# Side-chain replacements in a nanobody against a DUF4351 protein

The target was a DUF4351 domain-containing protein from Fimbriiglobus ruber: MEMTESQVVNEWISRGEARGRLVGRRQSLLRLLTKRFSGAVPDEVVRFINEQESPEVLDHWFDAAVEVYTFPQFLAVLKM

The starting binder was a nanobody of 122 residues: QVQLQESGGGLVQAGGSLRLSCAVSGSISSINFLDWYRQAPGKQRELVASLIFQRYTNYADSVKGRFTITRDNAKNTVYLQMNSLKPEDTAVYYCHAIRLARGGGMGVSEYWGQGTQVTVSS

This is the structural model for those sequences.
Amino acid sequence: MEMTESQVVNEWISRGEARGRLVGRRQSLLRLLTKRFSGAVPDEVVRFINEQESPEVLDHWFDAAVEVYTFPQFLAVLKM
Amino acid sequence: QVQLQESGGGLVQAGGSLRLSCAVSGSISSINFLDWYRQAPGKQRELVASLIFQRYTNYADSVKGRFTITRDNAKNTVYLQMNSLKPEDTAVYYCHAIRLARGGGMGVSEYWGQGTQVTVSS
């Protein structure tokens, strides 16, 4: 398959935007957890969240982080 | 893009009250965290009050029961009602806002106001 220069540049932009939105979701979830549960998120939880590649799963975890009452309840949603 | 403008600071005697206002340019509904911070001379800036998604509030122990954070979406304004003021409440108070990267954003956005001075005399 041969791509034009414009197609190659557009592909790079699209991949960067998708990755940026993934990073944004991870950052948002971590900010919410820190804000709600008064402290540093444990390093293992940070790593677990940063390893998640599914935007849909990150959105699910975010919704849970809004709805649960305690940090352990959030961890149960992550199946940690 | 989002600008925060504080008002309502001033000089007040101990035991008095003040209401700080923070006008938010743009739509306040896009802001996920709204906070008040304060910084006294020679001290680190500290969180005073947080309002998270219009749903959860947090307060520093030193102000619980005396300060209340609220927001008015129609006026694009967040407030800090400060009652029973003490000399130790003397500080520059800052409005602070966070827009989270939900719905296609690439990063978390953070905004600070310029601050308003509150001075509580004994």

The site was largely helical. On the target, basic Arg31, Lys35 and Arg36 lay near hydrophobic Leu32, Phe62 and Val66 and acidic Asp59, Asp63 and Glu67. The nanobody met them with its binding loops, CDR1, CDR2 and CDR3. Residues are numbered sequentially along each chain, without an antibody numbering scheme. Nothing was measured; all structures and outcomes were computed predictions. Each candidate was compared with the parent sequence, meaning the best design up to that point.

## 1. Arg102Asn

The binder with Arg102Asn was predicted to bind far less avidly than the parent sequence. In CDR3, Arg102 had formed salt bridges with target Asp59 and Asp63 and rested against Phe62. Short, neutral asparagine cannot form such bridges, but the candidate had no reliable modelled position from which to confirm the cause.

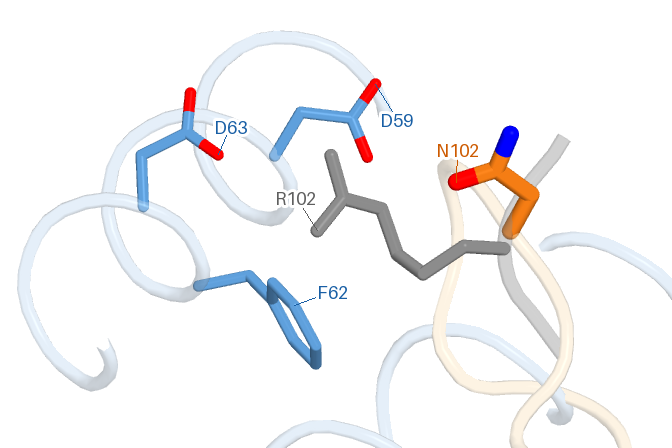
Arg102Asn overlaid on the parent pose, with the old side chain gray, the new one orange, and target Asp59, Phe62 and Asp63 blue. Each close-up shows one of several predicted models, with close polar atoms joined by dashes; some don't hold up in repeat predictions, and the text doesn't count them.

## 2. Tyr56Phe

With Tyr56Phe in CDR2, the modelled binder held the target about as before. The ring still lay against target Arg36 but lost its packing and backbone hydrogen bond with Val66. Binder Arg55 gained a bond to that backbone, perhaps compensating. The parent sequence was kept.

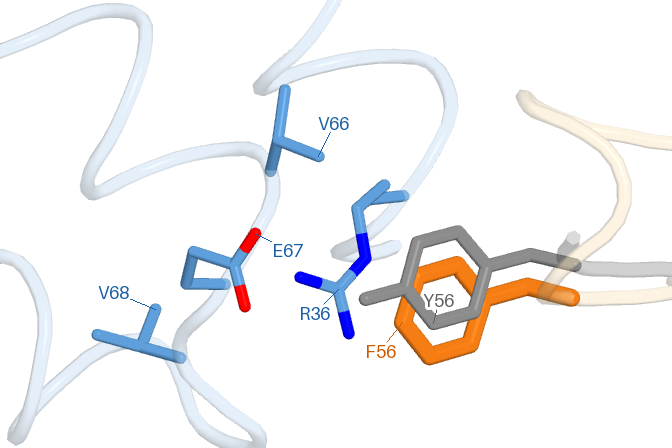
Tyr56Phe with target Arg36, Val66, Glu67 and Val68.

## 3. Tyr56Asp

For Tyr56Asp, the predicted outcome was a loss of affinity. Aspartate formed a salt bridge with target Arg36 but gave up tyrosine's packing against Arg36 and Val66 and its bond to the Val66 backbone. The charge pair apparently did not repay the surface lost with so short a side chain.

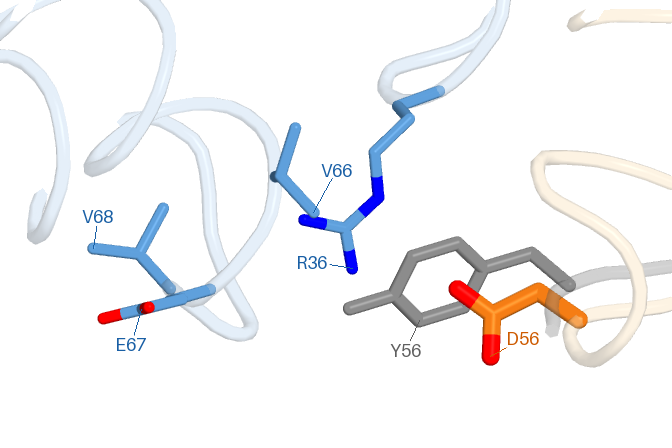
Tyr56Asp beside target Arg36 and Val66.

## 4. Arg102Trp

The Arg102Trp candidate was expected to bind much less avidly than the parent sequence. It could not be placed on the target with confidence. Tryptophan offers a broad ring but no charge, so bulk alone seemed a poor substitute for arginine's pairing with target Asp59 and Asp63.

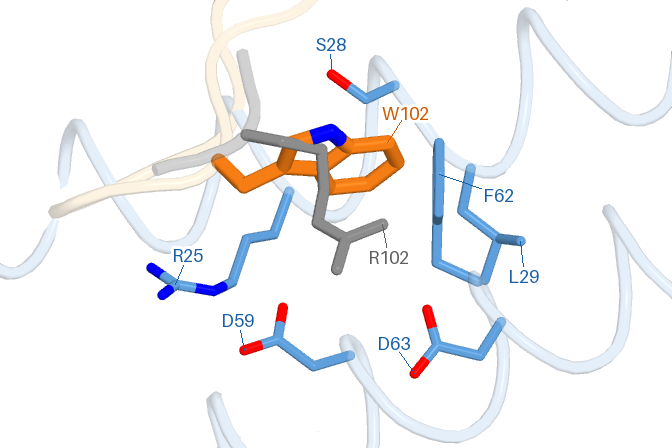
Arg102Trp overlaid on the parent pose, near target Ser28, Asp59, Phe62 and Asp63.

## 5. Gln54Asn, Ile98Glu and Arg102Asn

Once Gln54Asn, Ile98Glu and Arg102Asn were combined, the binder was predicted to bind more tightly, and it became the parent sequence. In CDR3, Ile98 had only grazed target Arg31, whereas Glu98 formed a salt bridge with it. Asn102 lost the bridges to target Asp59 and Asp63, stayed against Phe62 and made a backbone hydrogen bond to Ser28. Position 54 in CDR2 made no lasting contact in either form. Elsewhere, binder Asn58 and Val108 gained hydrogen bonds to target Ser38 and Gln27, respectively, while binder Ser50 lost its bond to Lys35.

Because Arg102Asn alone had been strongly unfavorable, its companions evidently offset it. Glu98 was the likelier contributor, although it was not tested separately from Asn54.

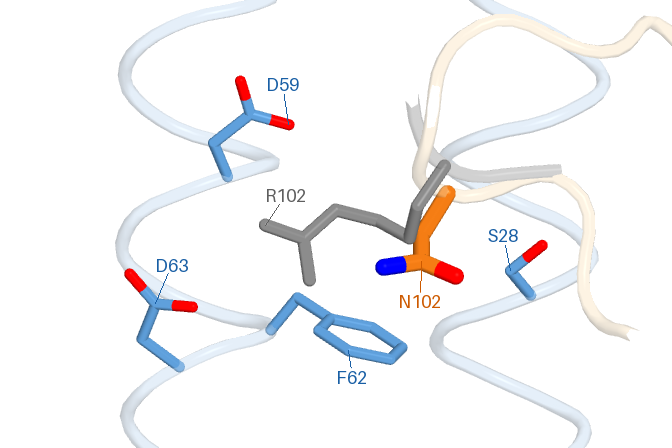
Arg102Asn with target Ser28, Asp59, Phe62 and Asp63.

## 6. Tyr56Glu

The prediction for Tyr56Glu was essentially unchanged affinity, and tyrosine was retained. Glutamate formed a salt bridge with target Arg36 and also packed against it, which may explain why it fared better than the shorter aspartate had in the earlier parent. Binder Glu98 gained a bridge to target Lys35, but position 56 lost its Val66 contacts and binder Arg55 its bridge to Glu67.

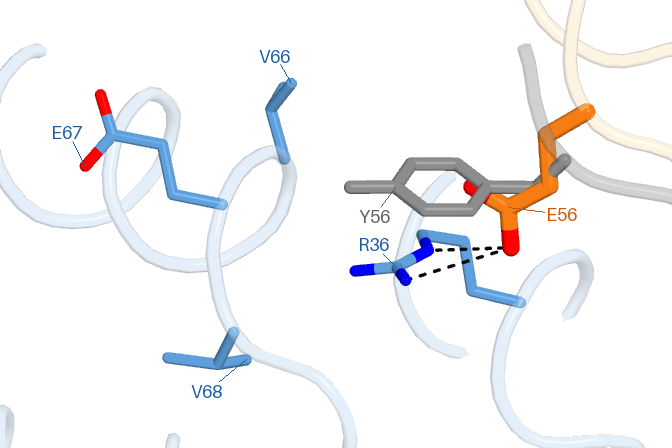
Tyr56Glu with target Arg36, Val66 and Glu67.

## 7. Phe33Ile

The binder with Phe33Ile was predicted to bind more avidly than the parent sequence, and the replacement was carried forward. In CDR1, Phe33 had touched target Arg31, Leu32 and Lys35; isoleucine kept only Lys35. However, binder Glu98 and Leu100 now packed against Arg31, and Glu98 added a salt bridge to Lys35. The smaller side chain may have let CDR3 settle against these residues, outweighing the backbone hydrogen bonds lost by binder Asn102 and Val108.

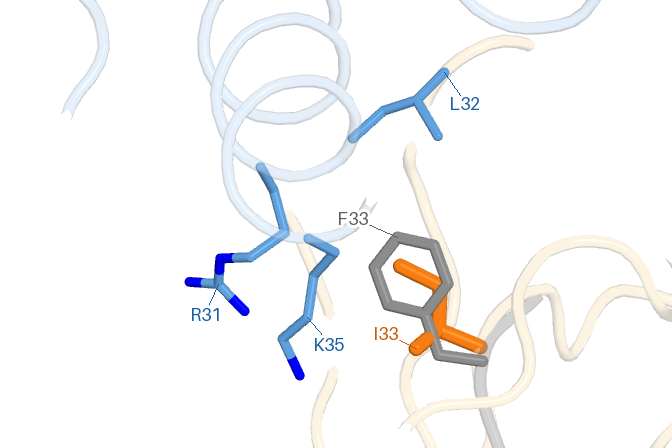
Phe33Ile with target Arg31, Leu32 and Lys35.

## 8. Ser50Gly

With Ser50Gly in CDR2, the modelled binder held the target more loosely. Serine had only brushed target Lys35, and glycine made no stable contact. Binder Ile52 also lost its packing against target Arg36, suggesting that flexible glycine had weakened support for the loop.

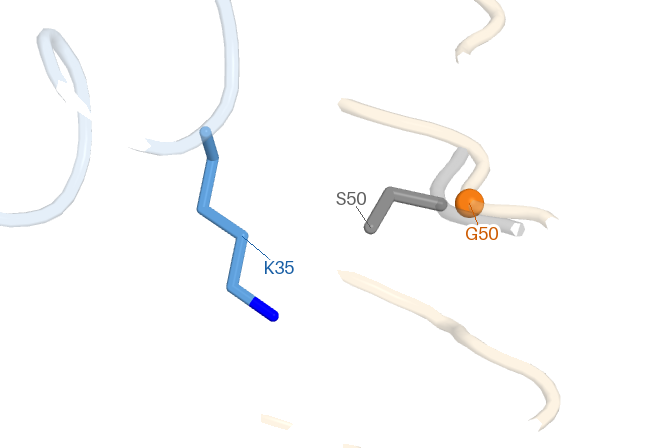
Ser50Gly beside target Lys35.

## 9. Glu98Phe

For Glu98Phe, the computed outcome was a large loss of affinity. Phenylalanine still lay against target Arg31, but the salt bridges to Arg31 and Lys35 disappeared, as did the bridge from binder Glu110 to Arg31. This basic patch appeared to need an opposing charge as well as packing.

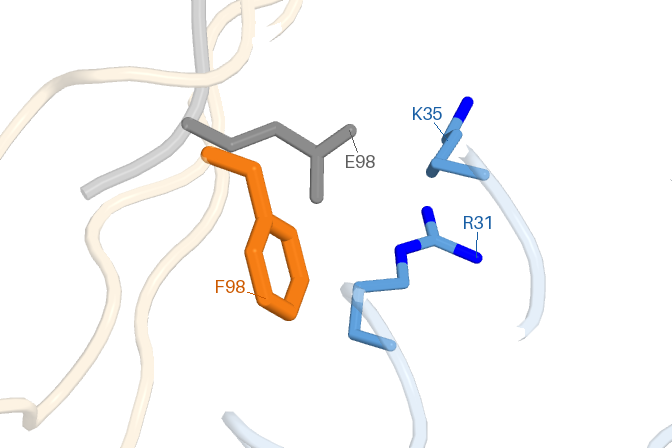
Glu98Phe with target Arg31 and Lys35.

## 10. Ile52Leu, Tyr56Gln and Val108Ser

The candidate carrying Ile52Leu, Tyr56Gln and Val108Ser was expected to bind far less avidly than the parent sequence. Previously, Ile52 had packed against target Lys35 and Arg36, Tyr56 against Arg36 and Val66, and Val108 in CDR3 against Gln27. The replacements reshaped or reduced these nonpolar surfaces, but no dependable complex emerged, and none could be blamed individually.

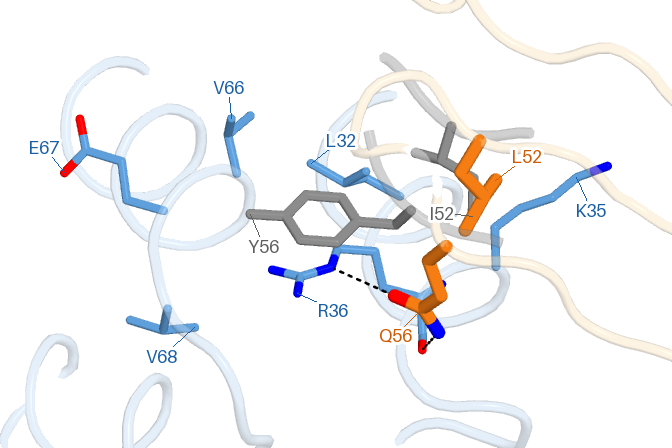
Tyr56Gln and Ile52Leu with target Leu32, Lys35, Arg36 and Val66.

## 11. Ile52Ser, Asn58Ser and Glu98Ile

Once Ile52Ser, Asn58Ser and Glu98Ile were introduced, predicted binding was much looser. The binder's placement was uncertain. In the parent, Asn58 of CDR2 had hydrogen-bonded to target Ser38 and the Lys35 backbone, alongside the packing of Ile52 and the salt bridges of Glu98. Removing that acid was a plausible cause, given Glu98Phe, but the effects could not be separated.

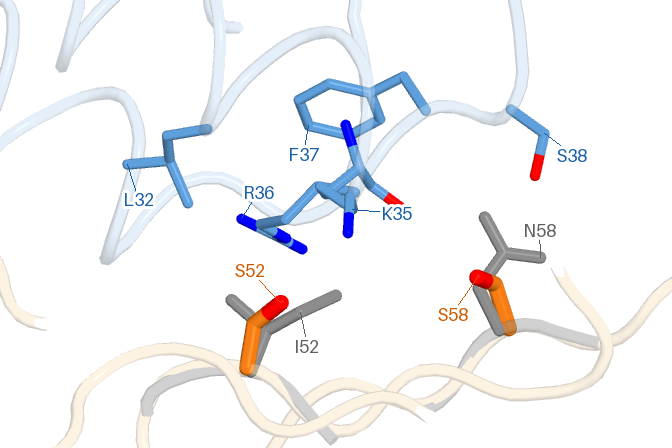
Asn58Ser and Ile52Ser overlaid on the parent pose, near target Lys35, Arg36 and Ser38.

## 12. Leu100Asn

Leu100Asn gave a large predicted loss of affinity. Leu100 in CDR3 had nestled against target Ser28, Arg31 and Phe62, and the candidate found no convincing binding position. A polar amide was probably ill suited to burial beside the Phe62 ring.

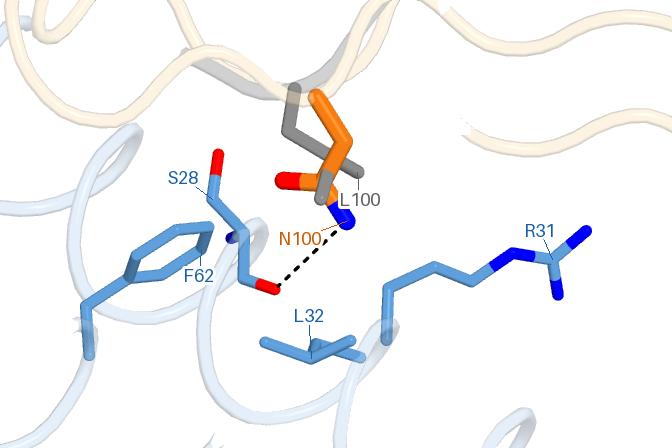
Leu100Asn with target Ser28, Arg31, Leu32 and Phe62.

## 13. Asp35Phe

The binder with Asp35Phe was predicted to bind far less avidly than the parent sequence. Binder Asp35, in CDR1, had formed a salt bridge with target Lys35. A bulky neutral ring would remove that pairing and might crowd the lysine, though the modelled complex was too uncertain to show this.

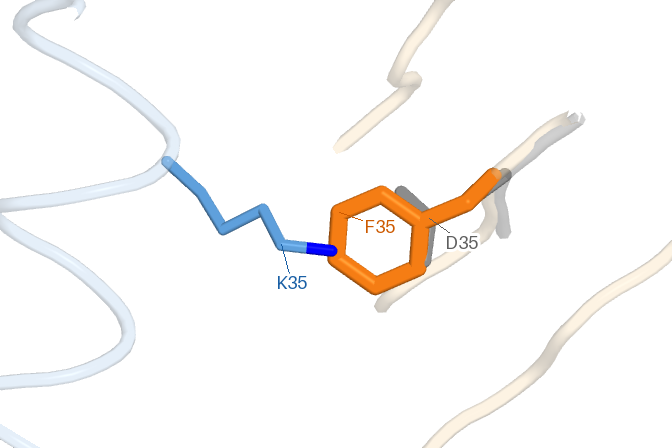
Asp35Phe overlaid on the parent pose, beside target Lys35.

## 14. Tyr56Trp

With Tyr56Trp, the modelled binder held the target more tightly and became the parent sequence. Tryptophan preserved the packing against target Arg36 and the hydrogen bond to the Val66 backbone, while trading packing on Val66 for Tyr69. Its larger ring, which can still donate a hydrogen bond, seemed to suit the reach to this target loop.

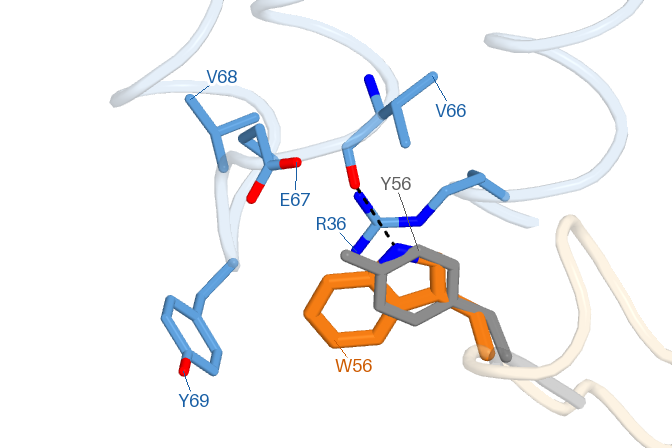
Tyr56Trp with target Arg36, Val66 and Tyr69.

## 15. Phe53Lys, Asn102Glu and Gly104Phe

For Phe53Lys, Asn102Glu and Gly104Phe together, the prediction was a loss of affinity. Phe53 in CDR2 had covered target Leu32, Phe62 and Val66, whereas lysine reached only Val66. In CDR3, Glu102 stayed against target Phe62, and Phe104 packed against Arg21, which glycine had scarcely met. Placing a charge on the hydrophobic patch was a likely cost, although it was not isolated.

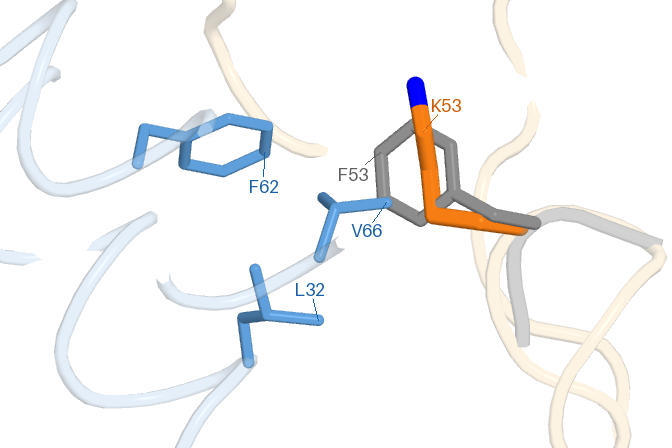
Phe53Lys with target Leu32, Phe62 and Val66.

## 16. Arg55Leu

The Arg55Leu candidate was expected to bind less avidly than the parent sequence. Arg55 in CDR2 had formed a salt bridge with target Glu67, while leucine merely skimmed Val66. The charge pair was apparently lost with little packing in return.

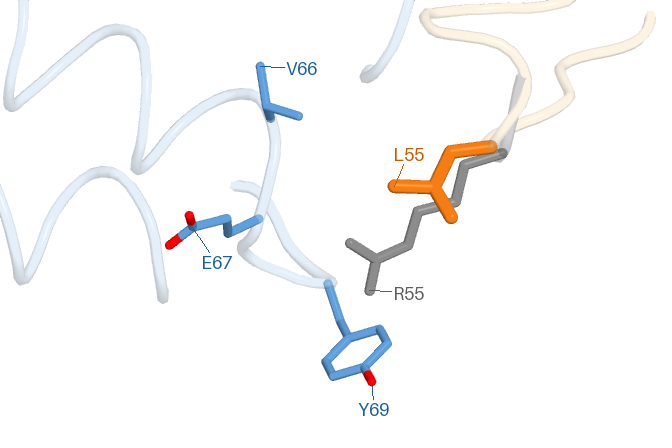
Arg55Leu with target Val66, Glu67 and Tyr69.

## The resulting design and the target's preferences

The best design overall was candidate 14: QVQLQESGGGLVQAGGSLRLSCAVSGSISSINILDWYRQAPGKQRELVASLIFNRWTNYADSVKGRFTITRDNAKNTVYLQMNSLKPEDTAVYYCHAERLANGGGMGVSEYWGQGTQVTVSS

It carried Phe33Ile, Gln54Asn, Tyr56Trp, Ile98Glu and Arg102Asn. Its predicted binding was far better than that of the starting nanobody, with moderate confidence in the modelled interface.

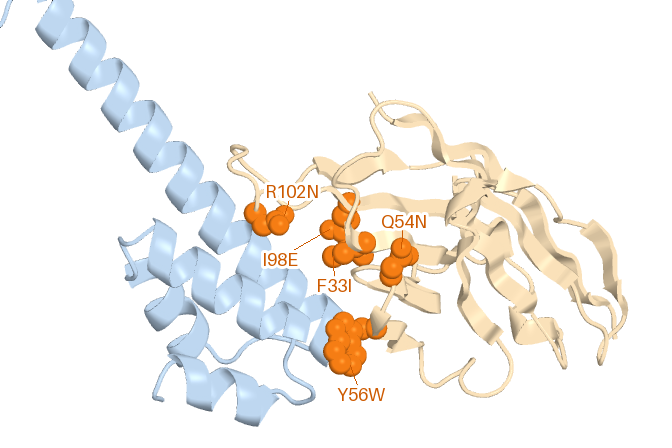
The final complex, with the target pale blue, the binder pale orange and the replaced side chains as orange spheres.

The predictions favored acidic residues at binder positions 35 and 98, facing the target's Lys35 and Arg31, and arginine at 55, opposite Glu67. They favored hydrophobic cover around target Phe62, supplied by Leu100 and probably Phe53. Isoleucine was preferred to the bulkier phenylalanine at binder position 33, whereas position 56 did best with tryptophan, which combined broad packing with a hydrogen bond.

The changes to avoid, by the same predictions, were hydrophobic replacements of those charged binder residues, a polar amide at 100, glycine at 50 and aspartate at 56. Arg102 was dispensable only in designs that also carried the replacements at 54 and 98, so the value of a side chain depended on the rest of the binder.